# Side-chain edits in a minibinder against a Clostridium DUF6143 protein

A tryptophan on one strand of the target, a DUF6143 family protein from Clostridium, meets three side chains of the starting 65-residue minibinder. Nothing here has been assayed: all structures and effects on binding are model predictions.

Target sequence: MGNGSNAWAALVNPKNSGKDLFVNVFTISNFSSSTIKAEIWLNTRPPGNPAISSFVSPANTALCPPPKPKVLLEYVQSTHGIPCGGVNIYDRIVPPNTTIVSEEDGKFIIPAGGNFSLFLRSANNELINNNVAFGWWKKQVKF

Starting binder: DDDEYVYIAALRLDTSGGPPKAVMIVYPGSPGSISAEQFVKLAAKAEEYLDNLPPEEEIVVVEEQ

The two are predicted to dock like this:
């Protein structure tokens, strides 16, 4: 099952969503004893078989009526793989027991079919445990 | 519709194979008007929900302010 040391999470804007995805901010909280190197990627393929968060499915939401987010949260909890394709735009270092905040202020606009992702690894290929958080909004595409 | 909400999602990633869980907060407000300070507070709130979830659960919280 999970025998890798790398993790990945992404906001995915599906093809034909009709929306632009505006990334406002993200955070990474490192609960590991190892330093995490976080790589920020645009439009990359996941480094394994991603799972999709069930809260983008109406069947699993407990609070009613939530708006449909139309943006997917995908993740690979444990892999030995690396991202393929796309662009690594910058990296961040997250020391143990530290939370970093990265303010994007909506300057990353992800059109339908694109994604904004975090690839997380330790420098020594040690296991990592962390929380990630994303903040975003979406807007109807006008032609 | 879309211009009336911002979204916060938090999730736990444990490469040792711990149970996954996630939270989404839907916050009514003007897109792009959320300050970094407000977002950090909402992210911390999402992490509090995440910490209190049973294993393998996901929820959506609709905030009203």

That tryptophan is Trp136. The binder's first strand pairs with it and with the target's Phe134, Val132 and Asn130 through backbone hydrogen bonds. Each variant carries one binder edit and is compared with the reference, the best design so far.

## Isoleucine 59 to serine

Ile59, in the binder's third strand, grazes the target's Phe55. Introducing serine lowers the predicted affinity. Ser59 has no lasting target contact, and the binder's Ala22 also leaves Phe55. A small, unbranched residue may support this strand less well.

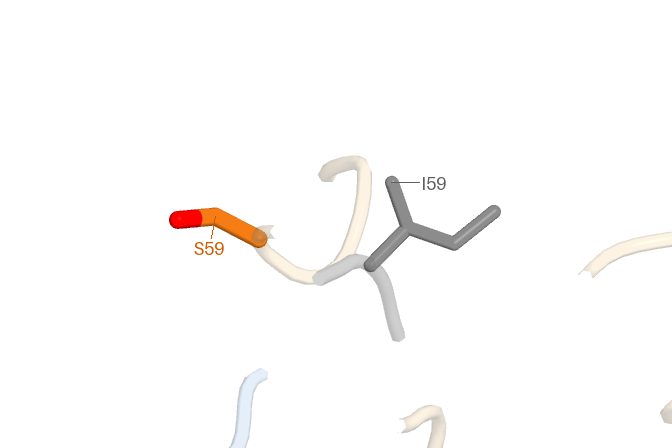
Isoleucine 59 to serine, with the old binder overlaid on the new pose and no target residue near enough to draw; close-ups show old side chains in gray, new ones in orange and target residues in blue. These views use one predicted model apiece and draw its polar contacts as dashes; a bond that most other predictions lack is treated as absent in the text.

## Phenylalanine 39 to tryptophan

Phe39, in the binder's helix, rests on the target's Val25 and Gly135. Tryptophan seems to enhance affinity in the model. Trp39 keeps both contacts and adds the target's Asn24 and Trp136, probably because its larger ring better covers the space over glycine, which has no side chain. This variant becomes the reference.

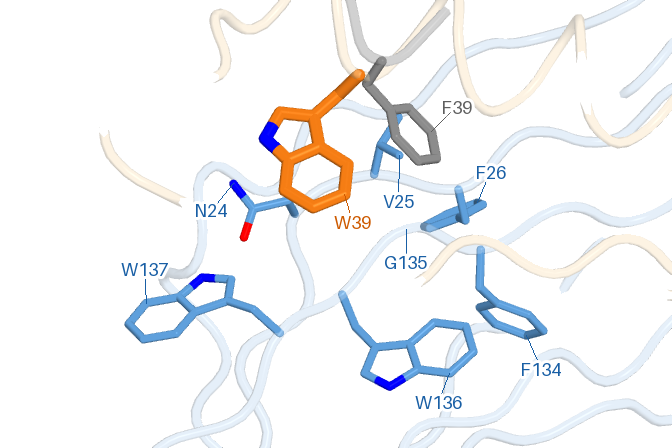
Phenylalanine 39 to tryptophan, with target residues Asn24 to Phe26 and Phe134 to Trp137.

## Isoleucine 8 to leucine

Ile8, in the binder's first strand, only brushes the target's Phe134, Gly135 and Trp136. The leucine variant's predicted grip neither tightens nor loosens. Leu8 makes the same faint contacts, suggesting that either isomer serves. Ile8 stays.

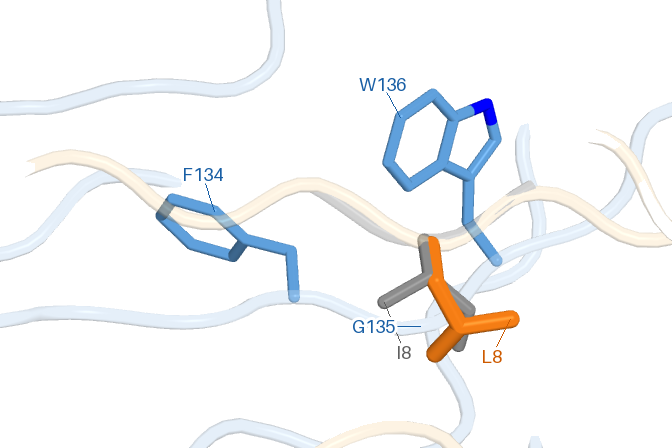
Isoleucine 8 to leucine, beside the target's Phe134, Gly135 and Trp136.

## Proline 31 to tyrosine

The binder's loop residue Pro31 lies against the target's Trp137. In the tyrosine variant, predicted recognition is poorer than in the reference. Tyr31 still meets Trp137, so the contacts offer no explanation; the loop may need proline's rigidity.

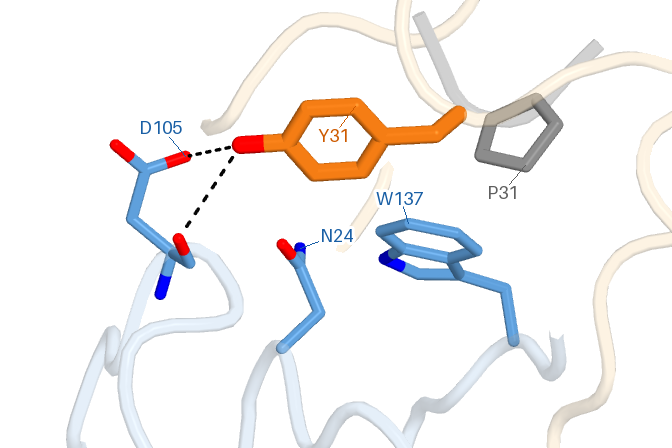
Proline 31 to tyrosine, with the target's Asn24, Asp105 and Trp137.

## Aspartate 14 to glutamate

Asp14, at the end of the binder's first strand, touches the target's Asn129. Glutamate is predicted to be binding-neutral. Glu14 keeps that contact and adds a backbone hydrogen bond to the target's Gln77, but losses elsewhere may offset the gain. The reference stands.

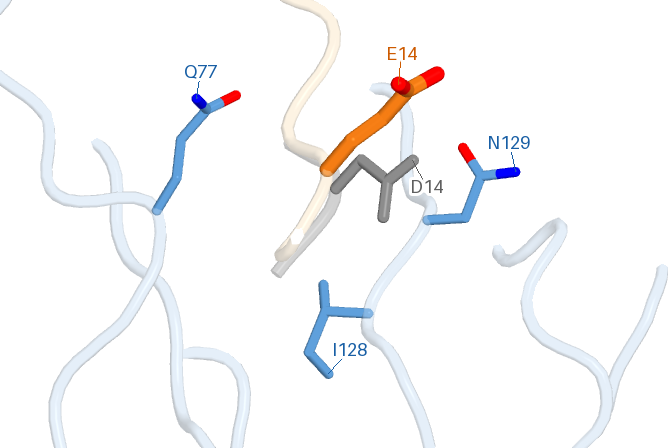
Aspartate 14 to glutamate, near the target's Gln77, Ile128 and Asn129.

## Alanine 10 to proline

Ala10, midway along the binder's first strand, lightly touches the target's Val132 and Ala133. Introducing proline decreases the computed affinity. Pro10 remains in marginal contact, while the binder's Ala9 loses its packing on the target's Trp136. Proline, with its constrained backbone and missing amide hydrogen, probably disturbs the pairing strand.

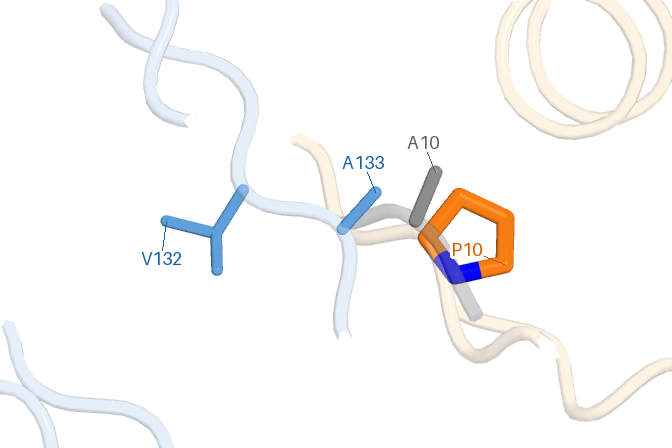
Alanine 10 to proline, opposite the target's Val132 and Ala133.

## Tyrosine 5 to phenylalanine

Tyr5, in the binder's opening loop, leans on the target's Pro67. Phenylalanine seems to leave the modelled affinity intact. Phe5 gives up Pro67 and merely skims the target's Trp137, so neither that packing nor the hydroxyl appears essential. Tyr5 is kept.

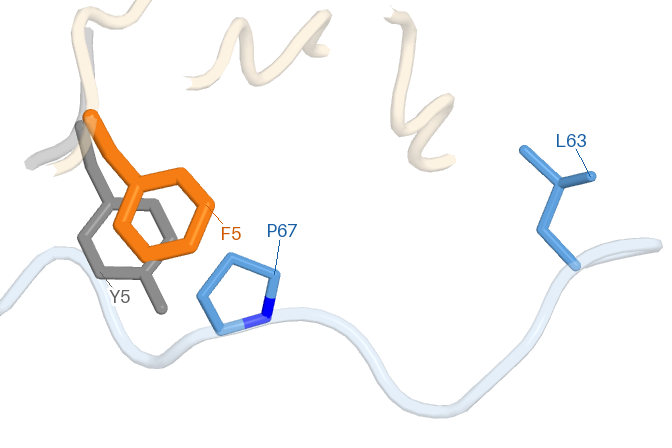
Tyrosine 5 to phenylalanine, with the target's Leu63 and Pro67.

## Arginine 12 to isoleucine

Arg12, in the binder's first strand, lies against the target's Phe31 and hydrogen-bonds to its Asn131. The isoleucine variant's predicted grip loosens. Ile12 makes only glancing contacts, and the binder's Glu47 loses its hydrogen bond to the target's Ser29. This polar patch probably needs a long side chain that donates hydrogen bonds.

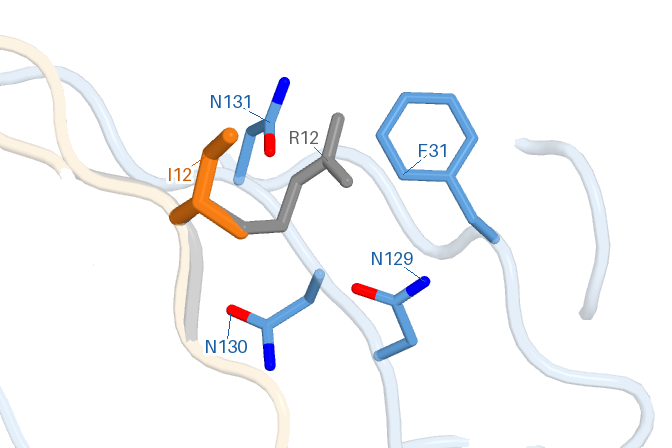
Arginine 12 to isoleucine, with the target's Phe31 and Asn129 to Asn131.

## Tyrosine 7 to serine

Tyr7, in the binder's first strand, contacts the target's Pro69, Trp136 and Lys138, hydrogen-bonding to the lysine. With serine, computed recognition falls below that of the reference. Ser7 retains backbone pairing and contact with Trp136 but reaches neither Pro69 nor Lys138. The ring's broad coverage is probably what is missed.

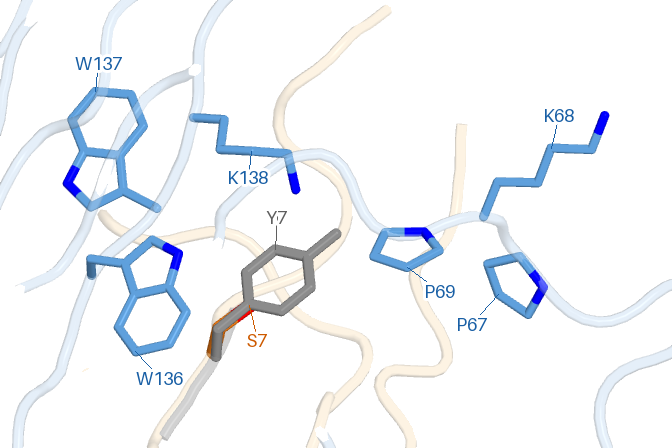
Tyrosine 7 to serine, with target residues Pro67 to Pro69 and Trp136 to Lys138.

## Glutamate 63 to aspartate

Glu63, in the binder's third strand, has no persistent target contact. Aspartate is neutral for predicted binding. Asp63 keeps the charge and scarcely reaches the target's Ala59, so the interface likely changes little. The edit is dropped.

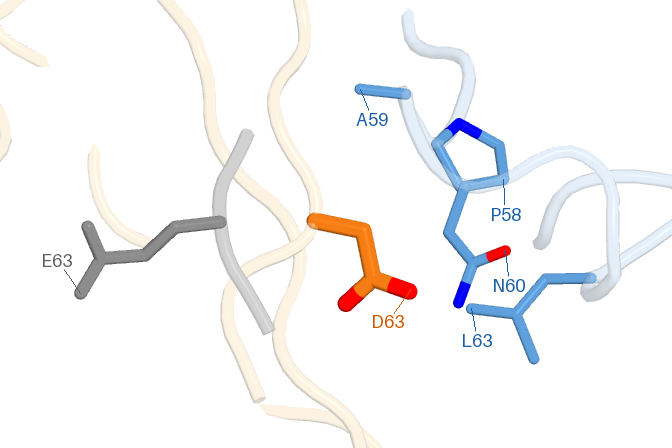
Glutamate 63 to aspartate, near the target's Pro58, Ala59, Asn60 and Leu63.

## Glutamate 64 to arginine

Glu64, in the binder's tail, likewise makes no sustained contact. Introducing arginine leaves the predicted affinity essentially unchanged. Arg64 also stays clear of the target, which probably explains why reversing the charge is tolerated. Glu64 remains.

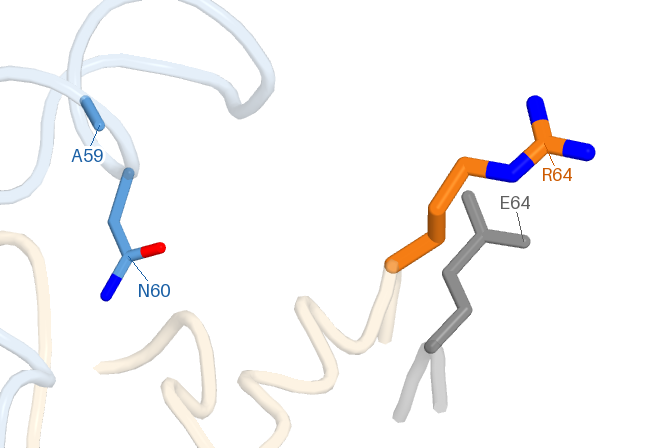
Glutamate 64 to arginine, near the target's Ala59 and Asn60.

## Alanine 10 to leucine

The binder's Ala10 sits at the edge of contact with the target's Val132 and Ala133. Leucine seems to diminish the modelled affinity sharply. Leu10 presses against the target's Asn131 and Ala133, while the binder's Arg12 and Glu47 lose their packing on the target's Phe31 and Asn131, respectively. The added bulk probably crowds these neighbours.

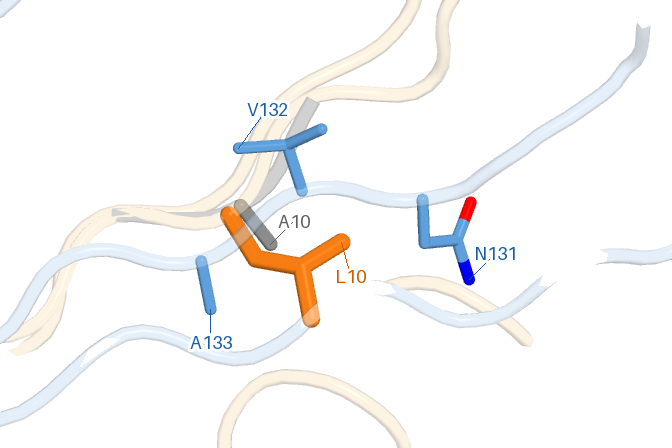
Alanine 10 to leucine, against the target's Asn131, Val132 and Ala133.

## Valine 6 to isoleucine

Val6, early in the binder's first strand, grazes the target's Trp136 and Trp137. The isoleucine variant is predicted to hold about as tightly as the reference. Ile6 touches both just as lightly, so its extra carbon apparently finds nothing to fill. Val6 stays.

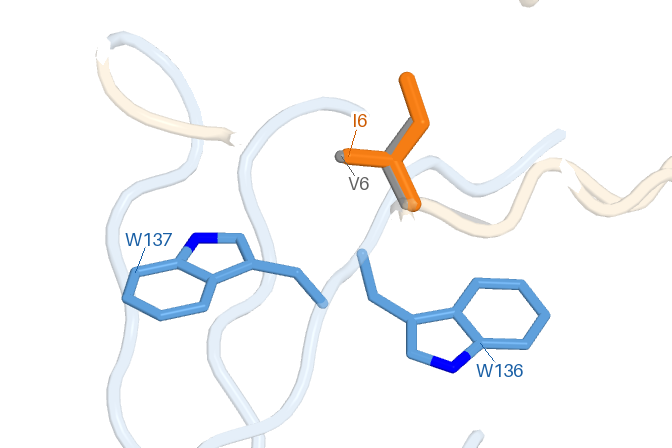
Valine 6 to isoleucine, beside the target's Trp136 and Trp137.

## Leucine 11 to isoleucine

Leu11, in the binder's first strand, rests on the target's Leu73 and Tyr75 and pairs with the backbone of its Val132. In the isoleucine variant, predicted recognition matches that of the reference. Ile11 preserves all these interactions, suggesting that the hydrophobic patch accepts either shape. Leu11 is retained.

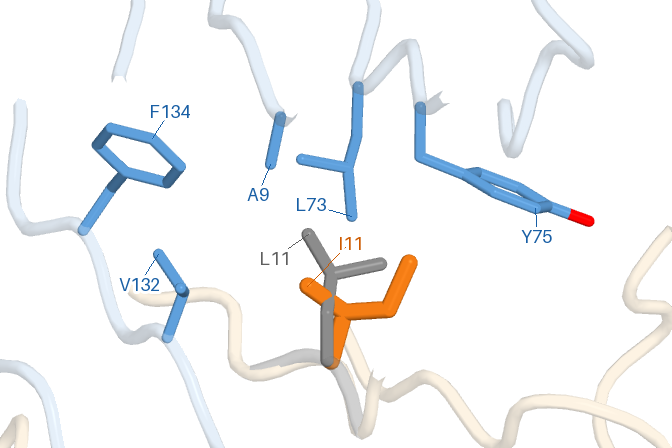
Leucine 11 to isoleucine, with the target's Ala9, Leu73, Tyr75, Val132 and Phe134.

## Isoleucine 59 to threonine

The binder's Ile59 has only its faint contact with the target's Phe55. Threonine is computed to be binding-neutral. Thr59 loses that contact, as serine did in the starting design, but shares isoleucine's strand-favoring beta branch. Strand support may therefore matter more here than touching Phe55. The reference is unchanged.

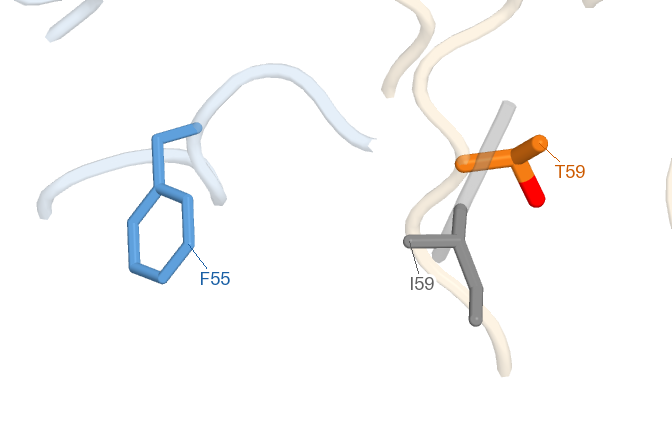
Isoleucine 59 to threonine, near the target's Phe55.

## Alanine 9 to threonine

Ala9, in the binder's first strand, touches the target's Leu73 and Trp136 and pairs with the backbone of its Phe134. Introducing threonine increases the predicted affinity. Thr9 keeps the pairing, packs against the target's Phe55 and Leu73, and hydrogen-bonds to Trp136, although the binder's Tyr7 lets go of the target's Lys138. Threonine likely fits because it offers a methyl to the hydrophobic patch and a hydroxyl to the tryptophan. This variant becomes the reference.

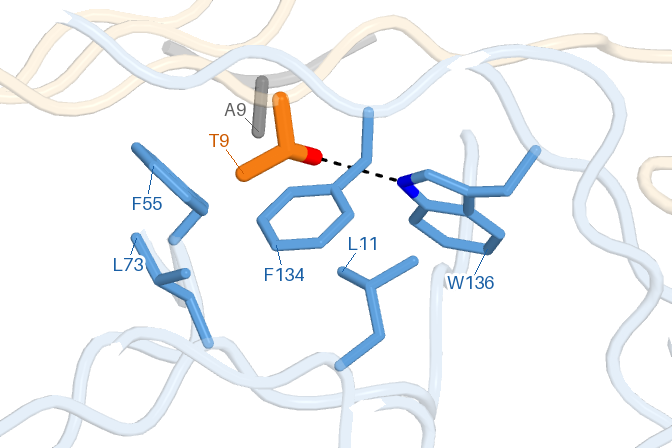
Alanine 9 to threonine, among the target's Leu11, Phe55, Leu73, Phe134 and Trp136.

## The best design and what the target favors

The best design combines phenylalanine 39 to tryptophan with alanine 9 to threonine. It is predicted to bind far better than the starting design, with a confidently modelled interface.

Final binder: DDDEYVYITALRLDTSGGPPKAVMIVYPGSPGSISAEQWVKLAAKAEEYLDNLPPEEEIVVVEEQ

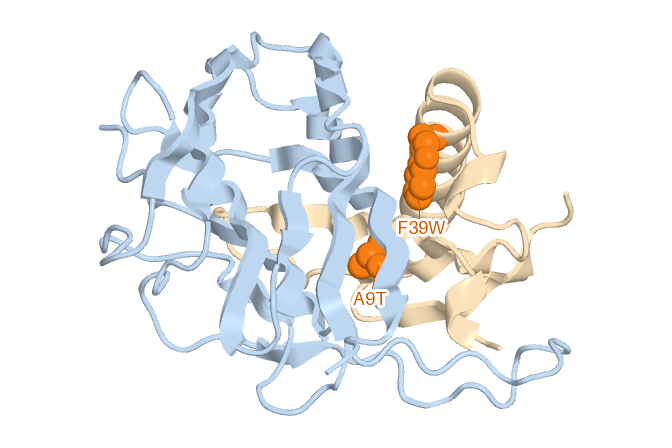
The final complex, with the target in pale blue, the binder in pale orange and the changed side chains as orange spheres.

The predictions favor a binder strand paired along the target's Asn130 to Trp136. That strand does best with tyrosine at position 7 over the target's Pro69 and Trp136, threonine at 9 beside its Phe55 and Trp136, leucine or isoleucine at 11 on its Leu73 and Tyr75, and arginine at 12 by its Asn131. Elsewhere in the binder, they favor tryptophan at 39 over the target's Val25 and Gly135, proline at 31 and a beta-branched residue at 59.

Conservative swaps at binder positions 5, 6, 8, 14 and 63, and charge reversal at 64, make little predicted difference. The predictions argue against shrinking the binder's Tyr7, trading its Arg12 for a shorter hydrophobe, or replacing its small Ala10 with proline or, above all, bulky leucine.